The starting design, a 65-residue minibinder, lay with its third strand paired along a strand of the target, a sporulation protein from Nocardiopsis, and its first helix against the neighbouring loops. Every structure and binding effect described here was predicted by computation, and none was measured.

Target sequence: MEFKRLLAGLGFGGAAVRTVLREGEVRPGGVLAGTVHVEGGEVDLHIDEVTVGLQARAEMDKGEVEWDIELQLKHERVKDALELGSGARVDVPFELALPWETPLTRFRGRAIPGMGVGLYTQLHVSAAVDPEDLDPVAVAPLASQAAVLEAAEEAGLPVRRARLERGLVPGMEQRLPFYQQLCLGSAERGVDVDMVFVTGERSCRVAAERADGRGQAWRGAVDHDDPAPGVSGLTAWLEAAARS

Starting design: GFFDREDFDDDNNDDWYRYFKEFADSRPGYDFEYEELSEDVFSFTFESDDDWRQLILHRLYKGRR

Backbone model:
Amino acid sequence: MEFKRLLAGLGFGGAAVRTVLREGEVRPGGVLAGTVHVEGGEVDLHIDEVTVGLQARAEMDKGEVEWDIELQLKHERVKDALELGSGARVDVPFELALPWETPLTRFRGRAIPGMGVGLYTQLHVSAAVDPEDLDPVAVAPLASQAAVLEAAEEAGLPVRRARLERGLVPGMEQRLPFYQQLCLGSAERGVDVDMVFVTGERSCRVAAERADGRGQAWRGAVDHDDPAPGVSGLTAWLEAAARS
Amino acid sequence: GFFDREDFDDDNNDDWYRYFKEFADSRPGYDFEYEELSEDVFSFTFESDDDWRQLILHRLYKGRR
């Protein structure tokens, strides 16, 4: 018995965790739902809690050194203390509300390069290696965000990559200390546009500017329920930027 | 980009601490905690009555350009 507990403390024969997500895609402000499957190992264990965390990973390119960063954007305890018998199976359903500012990872069914979001599941076990699981989460645009990116693509400025940037977009009510920057571009014309969404419950605020700094930036709001007026103003700007 | 940061060095841990502290101080009802978990891993916890968040910054060195 003690030898098996020692191995469990080193990770051999300990509990295992695997999370199954209900939806293939989620959206900012939506709900990520699933079930955490916990399986007992060769010994009985006391689990202090089970947690899930929404985790973003992105490239952060600054100066001469490249970094990846990982940010846990939301964290919740989905189960209190649990006695897990050897070979036992426990299923923990959960729902996690996504922040409105959750970064996008997909557009039109394709991954946006440079960006990832995942669900990190952890069993907290005293004096032992915590079992854990990381599951990719596809974050698709809200209707407002999609309309903007579609207008950009039609203007010849498809989304090419994303990153997370430290900072606040001036004049916007940003709740996270990071923002996602989307690079929109046309290799044929050598035009890049930087675009940021600061999304809230009713609307997506948009800031856009040419990567070369020429011309005026565009700022405006695009309502989730009625995107057309906001997109109309931005479309003219995008078309002008693409021609330059 | 949209934002020029004249005095921020991504390699300077004091700059990261100051940034997150200023962010938290500018938000009504947010408490701020800071912990260095290891040389390259920092925990910044923001708590409020209606919202609980924990931001863990993990810088992963990838090399030079």
């Amino acid at each position: 018995m003690e030898f098996k507990r020692l191995l469990a403390g080193l990770g051999f024969g300990g509990a295992a965790v695997r999370t199954v997500l209900r939806e293939g895609e989620v959206r900012p402000g939506g709900v990520l739902a699933g079930t955490v499957h916990v399986e007992g190992g060769e010994v009985d264990l006391h689990i202090d809690e089970v947690t899930v965390g929404l985790q973003a990973r992105a490239e952060m390119d600054k100066g001469e050194v490249e970094w990846d960063i990982e940010l846990q954007l939301k964290h919740e305890r989905v189960k209190d203390a649990l006695e897990l018998g050897s070979g036992a199976r426990v299923d923990v359903p959960f729902e996690l509300a996504l922040p409105w500012e959750t970064p996008l990872t997909r557009f039109r069914g394709r991954a946006i390069p440079g960006m990832g979001v995942g669900l990190y599941t952890q069993l907290h076990v005293s004096a032992a290696v915590d079992p854990e699981d990381l599951d990719p989460v596809a974050v698709a645009p809200l209707a407002s965000q999609a309309a903007v990116l579609e207008a950009a693509e039609e203007a010849g400025l498809p989304v090419r990559r994303a990153r997370l940037e430290r900072g606040l977009v001036p004049g916007m009510e940003q709740r996270l200390p990071f923002y996602q920057q989307l690079c929109l571009g046309s290799a044929e014309r050598g035009v890049d546009v930087d675009m940021v969404f600061v999304t809230g419950e009713r609307s997506c605020r948009v800031a856009a500017e040419r990567a070369d700094g020429r011309g005026q930036a565009w700022r405006g709001a695009v309502d989730h329920d009625d995107p057309a007026p906001g997109v109309s103003g931005l479309t003219a700007w995008l078309e002008a930027a693409a021609r330059s | 980009g949209f934002f020029d940061r004249e005095d921020f060095d991504d390699d300077n841990n004091d700059d990261w601490y100051r940034y997150f502290k200023e962010f938290a101080d500018s938000r009504p009802g947010y408490d701020f905690e800071y912990e260095e978990l290891s040389e390259d891993v920092f925990s910044f916890t923001f708590e409020s009555d209606d919202d609980w968040r924990q931001l863990i910054l993990h810088r992963l060195y990838k090399g030079r350009r």

The double replacement Phe2→Ile and Leu55→Phe appeared severely detrimental to predicted binding. Binder Phe2 had rested against target Met195, Val196 and Ala207, and binder Leu55 against target Leu73 and Pro177. The mutant could not be placed reliably, so the cause may have been the lost ring, the added bulk or both.

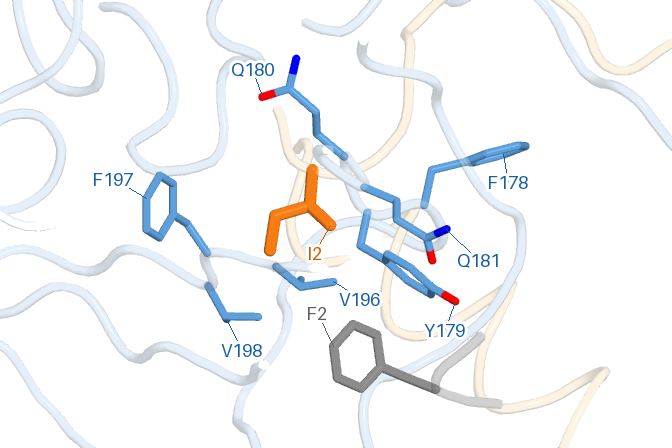
Phe2→Ile overlaid on the earlier pose, with the old side chain gray, the new one orange and target residues, including Tyr179, Gln181 and Val196, blue. Here and below, any dashes link polar atoms that lie close in one sampled model; the text counts only contacts that most of the models share.

The computed verdict on Gln54→Lys with Gly63→Arg was essentially unchanged binding. The lysine made a backbone hydrogen bond with target Gln72, and the arginine formed salt bridges with target Asp61 and Glu66. Binder Leu55 and Leu57 lost packing, which may have offset those gains. The starting design remained the parent sequence, the best so far and the basis for the next mutant.

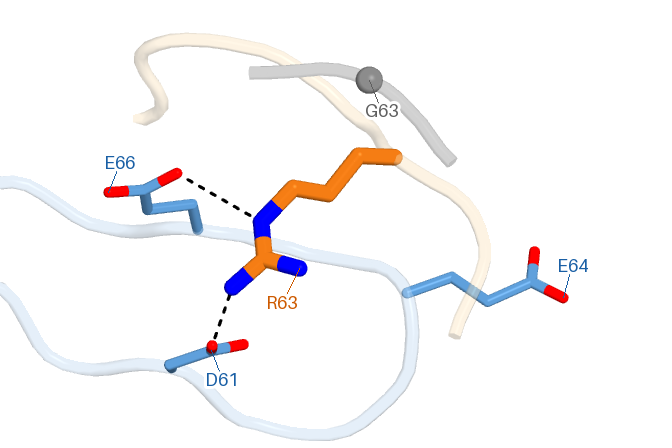
Gly63→Arg near target Asp61, Glu64 and Glu66, with the old binder overlaid on the new pose.

If tested, Arg5→Gln with Lys62→Asn was expected to fall behind the parent sequence. Binder Arg5 had only grazed target Arg166, whereas binder Lys62 had formed salt bridges with target Glu59 and Asp68. Losing that charge seemed the likelier cause, although the replacements were not separated and the mutant's pose was uncertain.

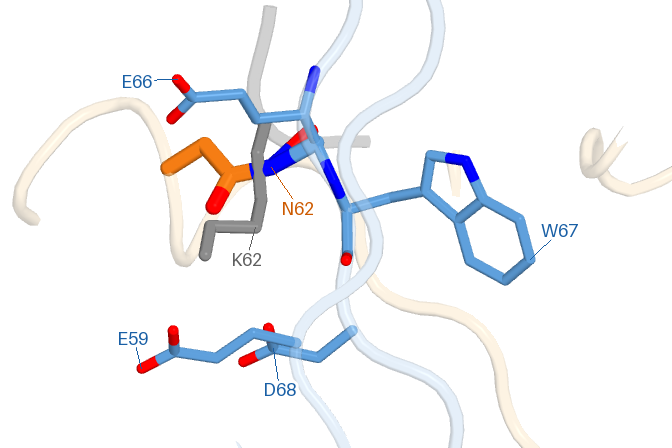
Lys62→Asn beside target Glu59, Glu66, Trp67 and Asp68.

At a glance, Arg27→Asn seemed to hurt modelled binding. From its loop, the arginine had hydrogen-bonded to the backbone of target Gln174. Asparagine was probably too short to do the same, though no dependable pose emerged to confirm it.

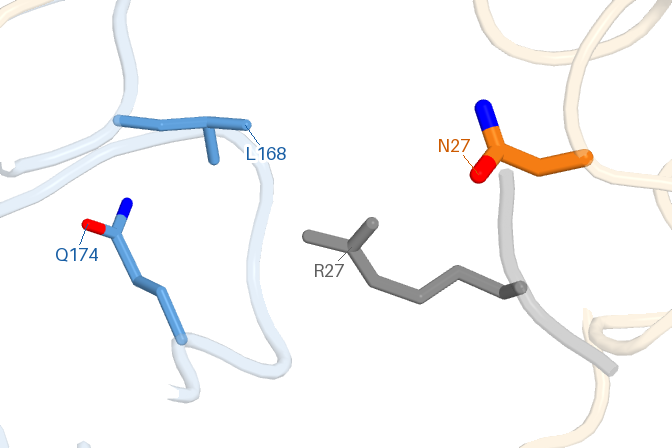
Arg27→Asn overlaid on the earlier pose, near target Leu168 and Gln174.

After Arg65→Met, predicted affinity held. The binder's terminal arginine had made a salt bridge with target Asp61 and hydrogen bonds to the adjoining loop, while methionine found no lasting contact. Those interactions apparently contributed little, as is common at a mobile chain end.

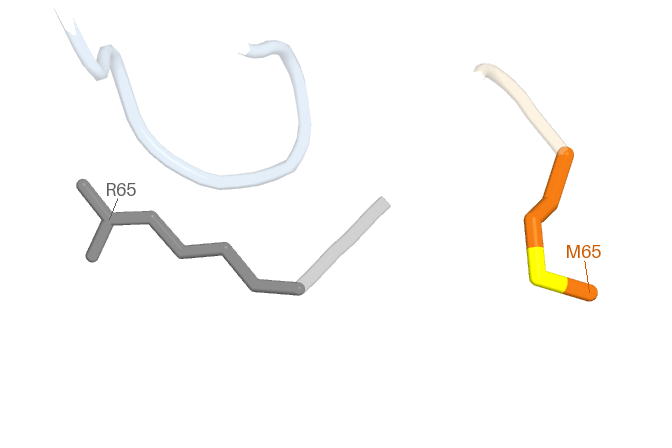
Arg65→Met, with the old binder overlaid on the new pose and no target residue near enough to draw.

The mutant carrying Asp10→Leu and Phe23→Tyr had a computed affinity similar to that of the parent sequence. Leucine traded a salt bridge with target Arg166 for packing against target Met60 and Trp67. In the helix, tyrosine kept the ring's contacts and added a hydrogen bond to the backbone of target Arg175. Neither replacement was retained.

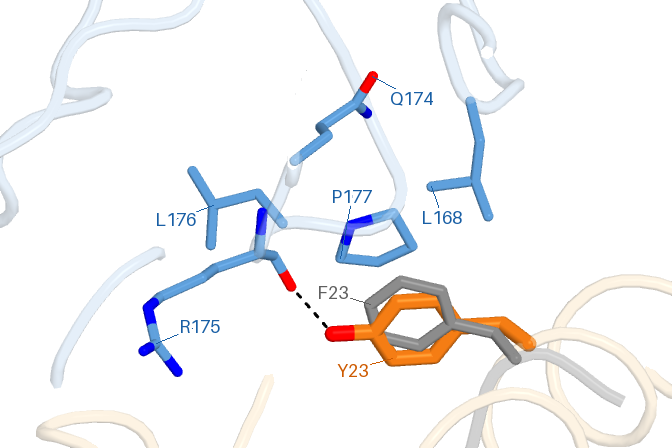
Phe23→Tyr among target Leu168, Arg175, Leu176 and Pro177.

Leu60→Arg appeared highly beneficial to predicted binding, and this mutant became the parent sequence. In the third strand, leucine had lain against the acidic target residues Asp68 and Glu70, whereas arginine formed salt bridges with target Glu59, Glu66 and Asp68. The pose shifted, and this position's backbone partner changed from target Asp68 to Glu66. A polar side chain plausibly suited this charged surface better and favored the new strand pairing.

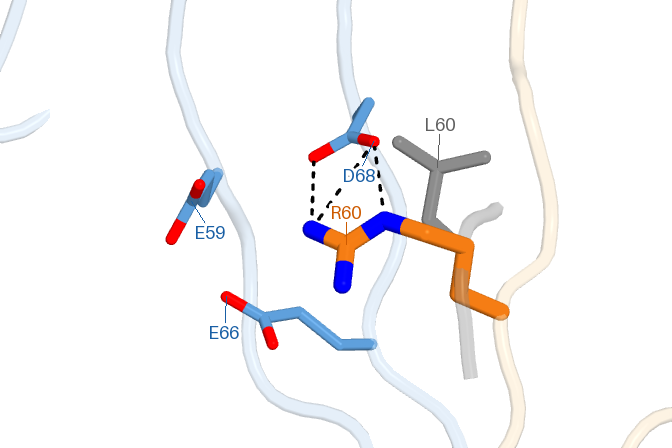
Leu60→Arg beside target Glu59, Glu66 and Asp68, with the old binder overlaid on the new pose.

The verdict on Phe8→Gln with Ile56→Leu was sharply reduced binding in the model. Binder Phe8, in a loop, had leaned on target Lys62 and Arg166, but glutamine only brushed the latter, and binder Trp16 also lost packing. Leucine preserved isoleucine's contacts with target Glu70. That cast suspicion on the missing ring, although leucine's weaker preference for strands could also have mattered.

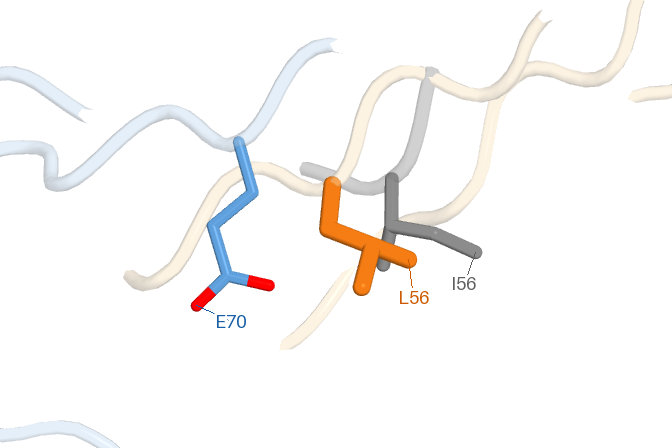
Ile56→Leu beside target Glu70.

In a test, Trp16→Tyr was expected to trail the parent sequence. From the helix, tryptophan had spanned target Met60, Trp67, Arg166 and Phe178. Tyrosine reached only the first three, suggesting that the larger ring was needed to fill this site.

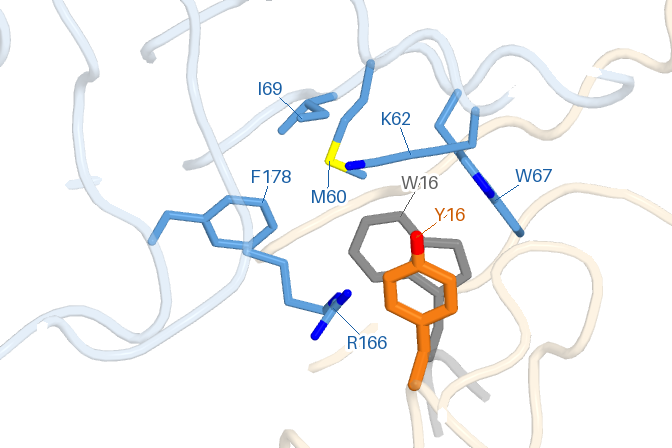
Trp16→Tyr among target Met60, Trp67, Arg166 and Phe178.

On a quick reading, Tyr19→Ser with Arg53→His seemed neutral for predicted binding. Serine gave up packing and hydrogen bonds at target Gly167 and Pro177 but hydrogen-bonded to target Arg166. Histidine, replacing an arginine that scarcely met the target, touched target Leu176 and hydrogen-bonded to the backbone of target Leu73. A loss and a gain may have cancelled.

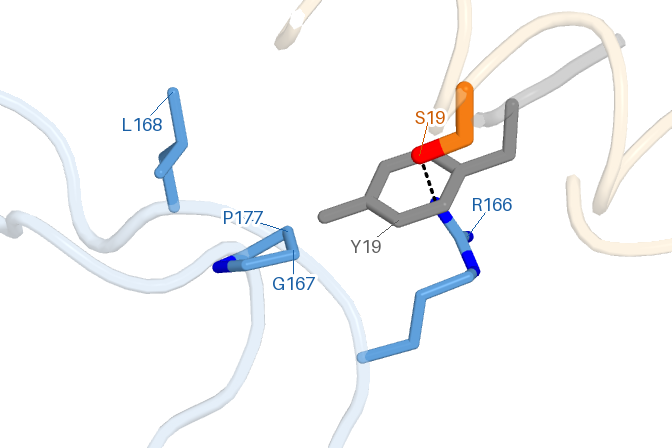
Tyr19→Ser near target Arg166, Gly167 and Pro177.

As a result of Arg5→Asp and Arg53→Phe, predicted affinity increased, and both entered the parent sequence. Aspartate removed a positive loop charge from the vicinity of target Arg163, while phenylalanine reached from the third strand to target Leu176 and Pro177. Reduced repulsion, new hydrophobic packing or both could have accounted for the gain.

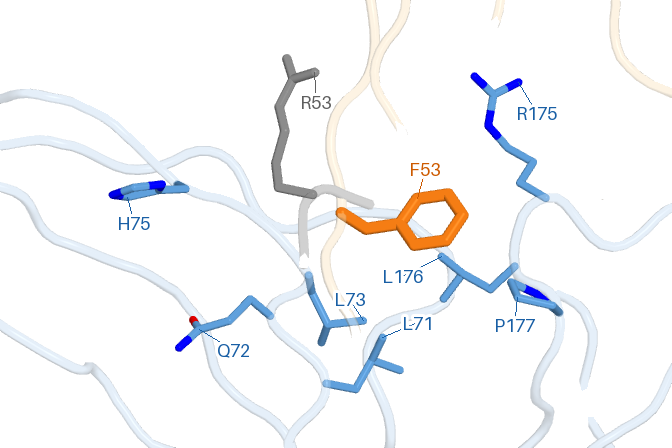
Arg53→Phe near target Gln72, Leu176 and Pro177.

For the mutant with Asp10→Asn and Arg60→Glu, modelled affinity was similar to that of the parent sequence, which was kept. Asparagine preserved aspartate's contacts. Glutamate lost the salt bridges and sat near the like charge of target Glu66, yet maintained the backbone bond to it. The earlier gain at binder position 60 therefore probably owed more to strand pairing than to positive charge.

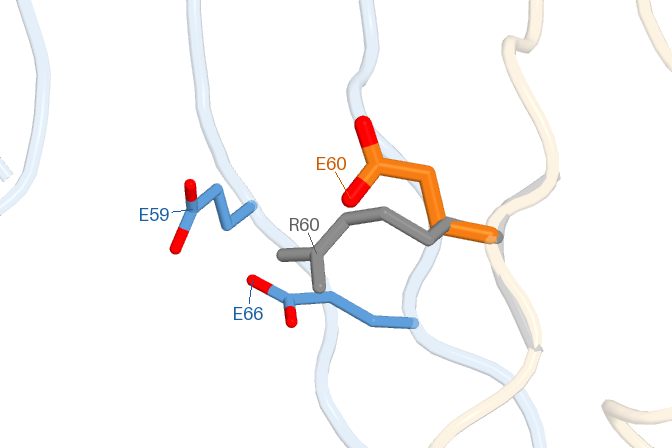
Arg60→Glu beside target Glu59 and Glu66.

Asp10→Phe with Leu55→Val appeared beneficial to computed binding, and both were carried forward. Phenylalanine added packing against target Met60 and Arg166, while valine kept contact with target Phe178 but let go of target Leu71. Binder Asp5 also gained a salt bridge with target Arg166. Leucine and asparagine at binder position 10 had brought no evident benefit, so the ring may have mattered, but its share was not isolated.

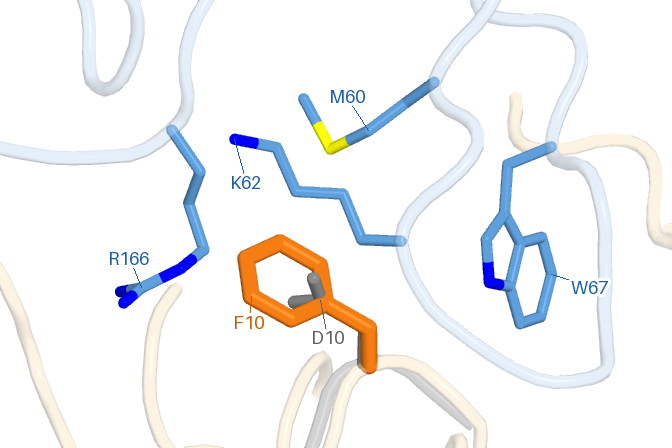
Asp10→Phe among target Met60, Lys62, Trp67 and Arg166.

The predicted verdict on Tyr19→Phe with Asp51→Glu was little change in binding. Phenylalanine kept tyrosine's packing without its hydrogen bonds to target Gly167 and Pro177, and glutamate preserved a salt bridge with target Arg175. The hydroxyl thus looked dispensable, and the parent sequence stood.

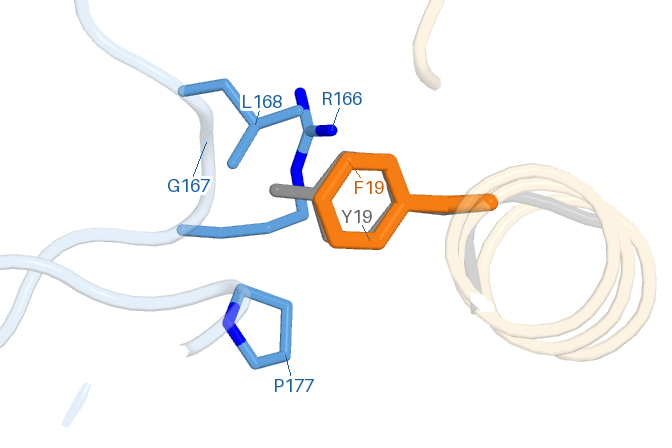
Tyr19→Phe near target Arg166, Gly167 and Pro177.

If tested, Trp16→Ser with Arg27→Glu was predicted to come out behind the parent sequence. Serine offered only a hydrogen bond to target Arg166 in place of tryptophan's broad packing, and glutamate lost arginine's hold on target Gln174 and Arg175. Either could have contributed, since single replacements at both positions had already fared worse.

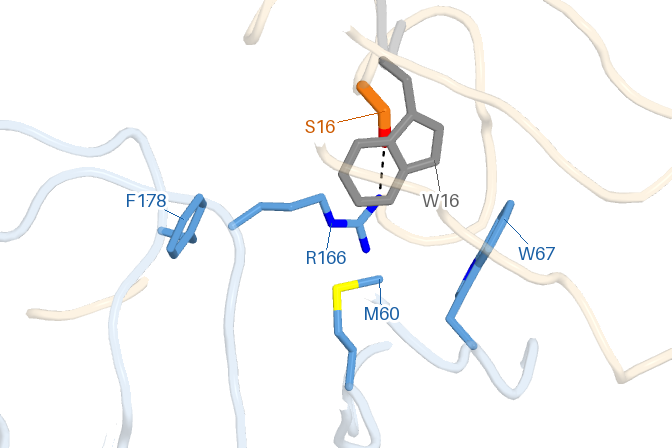
Trp16→Ser among target Met60, Trp67, Arg166 and Phe178.

The best design overall carried Arg5→Asp, Asp10→Phe, Arg53→Phe, Leu55→Val and Leu60→Arg. Its interface was modelled with confidence, and it was predicted to bind far better than the start.

Final design: GFFDDEDFDFDNNDDWYRYFKEFADSRPGYDFEYEELSEDVFSFTFESDDDWFQVILHRRYKGRR

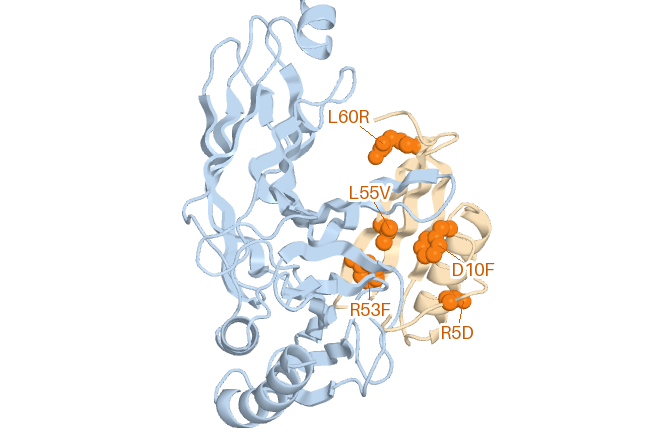
The final complex, with the target pale blue, the binder pale orange and the side chains that differ from the start as orange spheres.

Taken together, the predictions favored a binder strand whose positions 54, 56, 58 and 60 paired with the backbone of target Gln72, Glu70, Asp68 and Glu66, with a long polar side chain rather than leucine at binder position 60. They also favored aromatic cover of the surface around target Met60, Arg166, Pro177 and Phe178. Binder Trp16 had the clearest support, while the case for binder Phe8, Phe10, Phe53 and the compact Val55 rested on paired replacements, as did that for binder Phe2 on its separate patch.

Among the binder's charged residues, the predictions favored keeping Arg27 and probably Lys62, with aspartate at position 5 near the target's arginines. They were largely indifferent to binder Arg65 and the hydroxyl of binder Tyr19. They weighed against shrinking Trp16, shortening Arg27 and, less certainly, removing the rings at positions 2 and 8 or enlarging position 55 of the binder.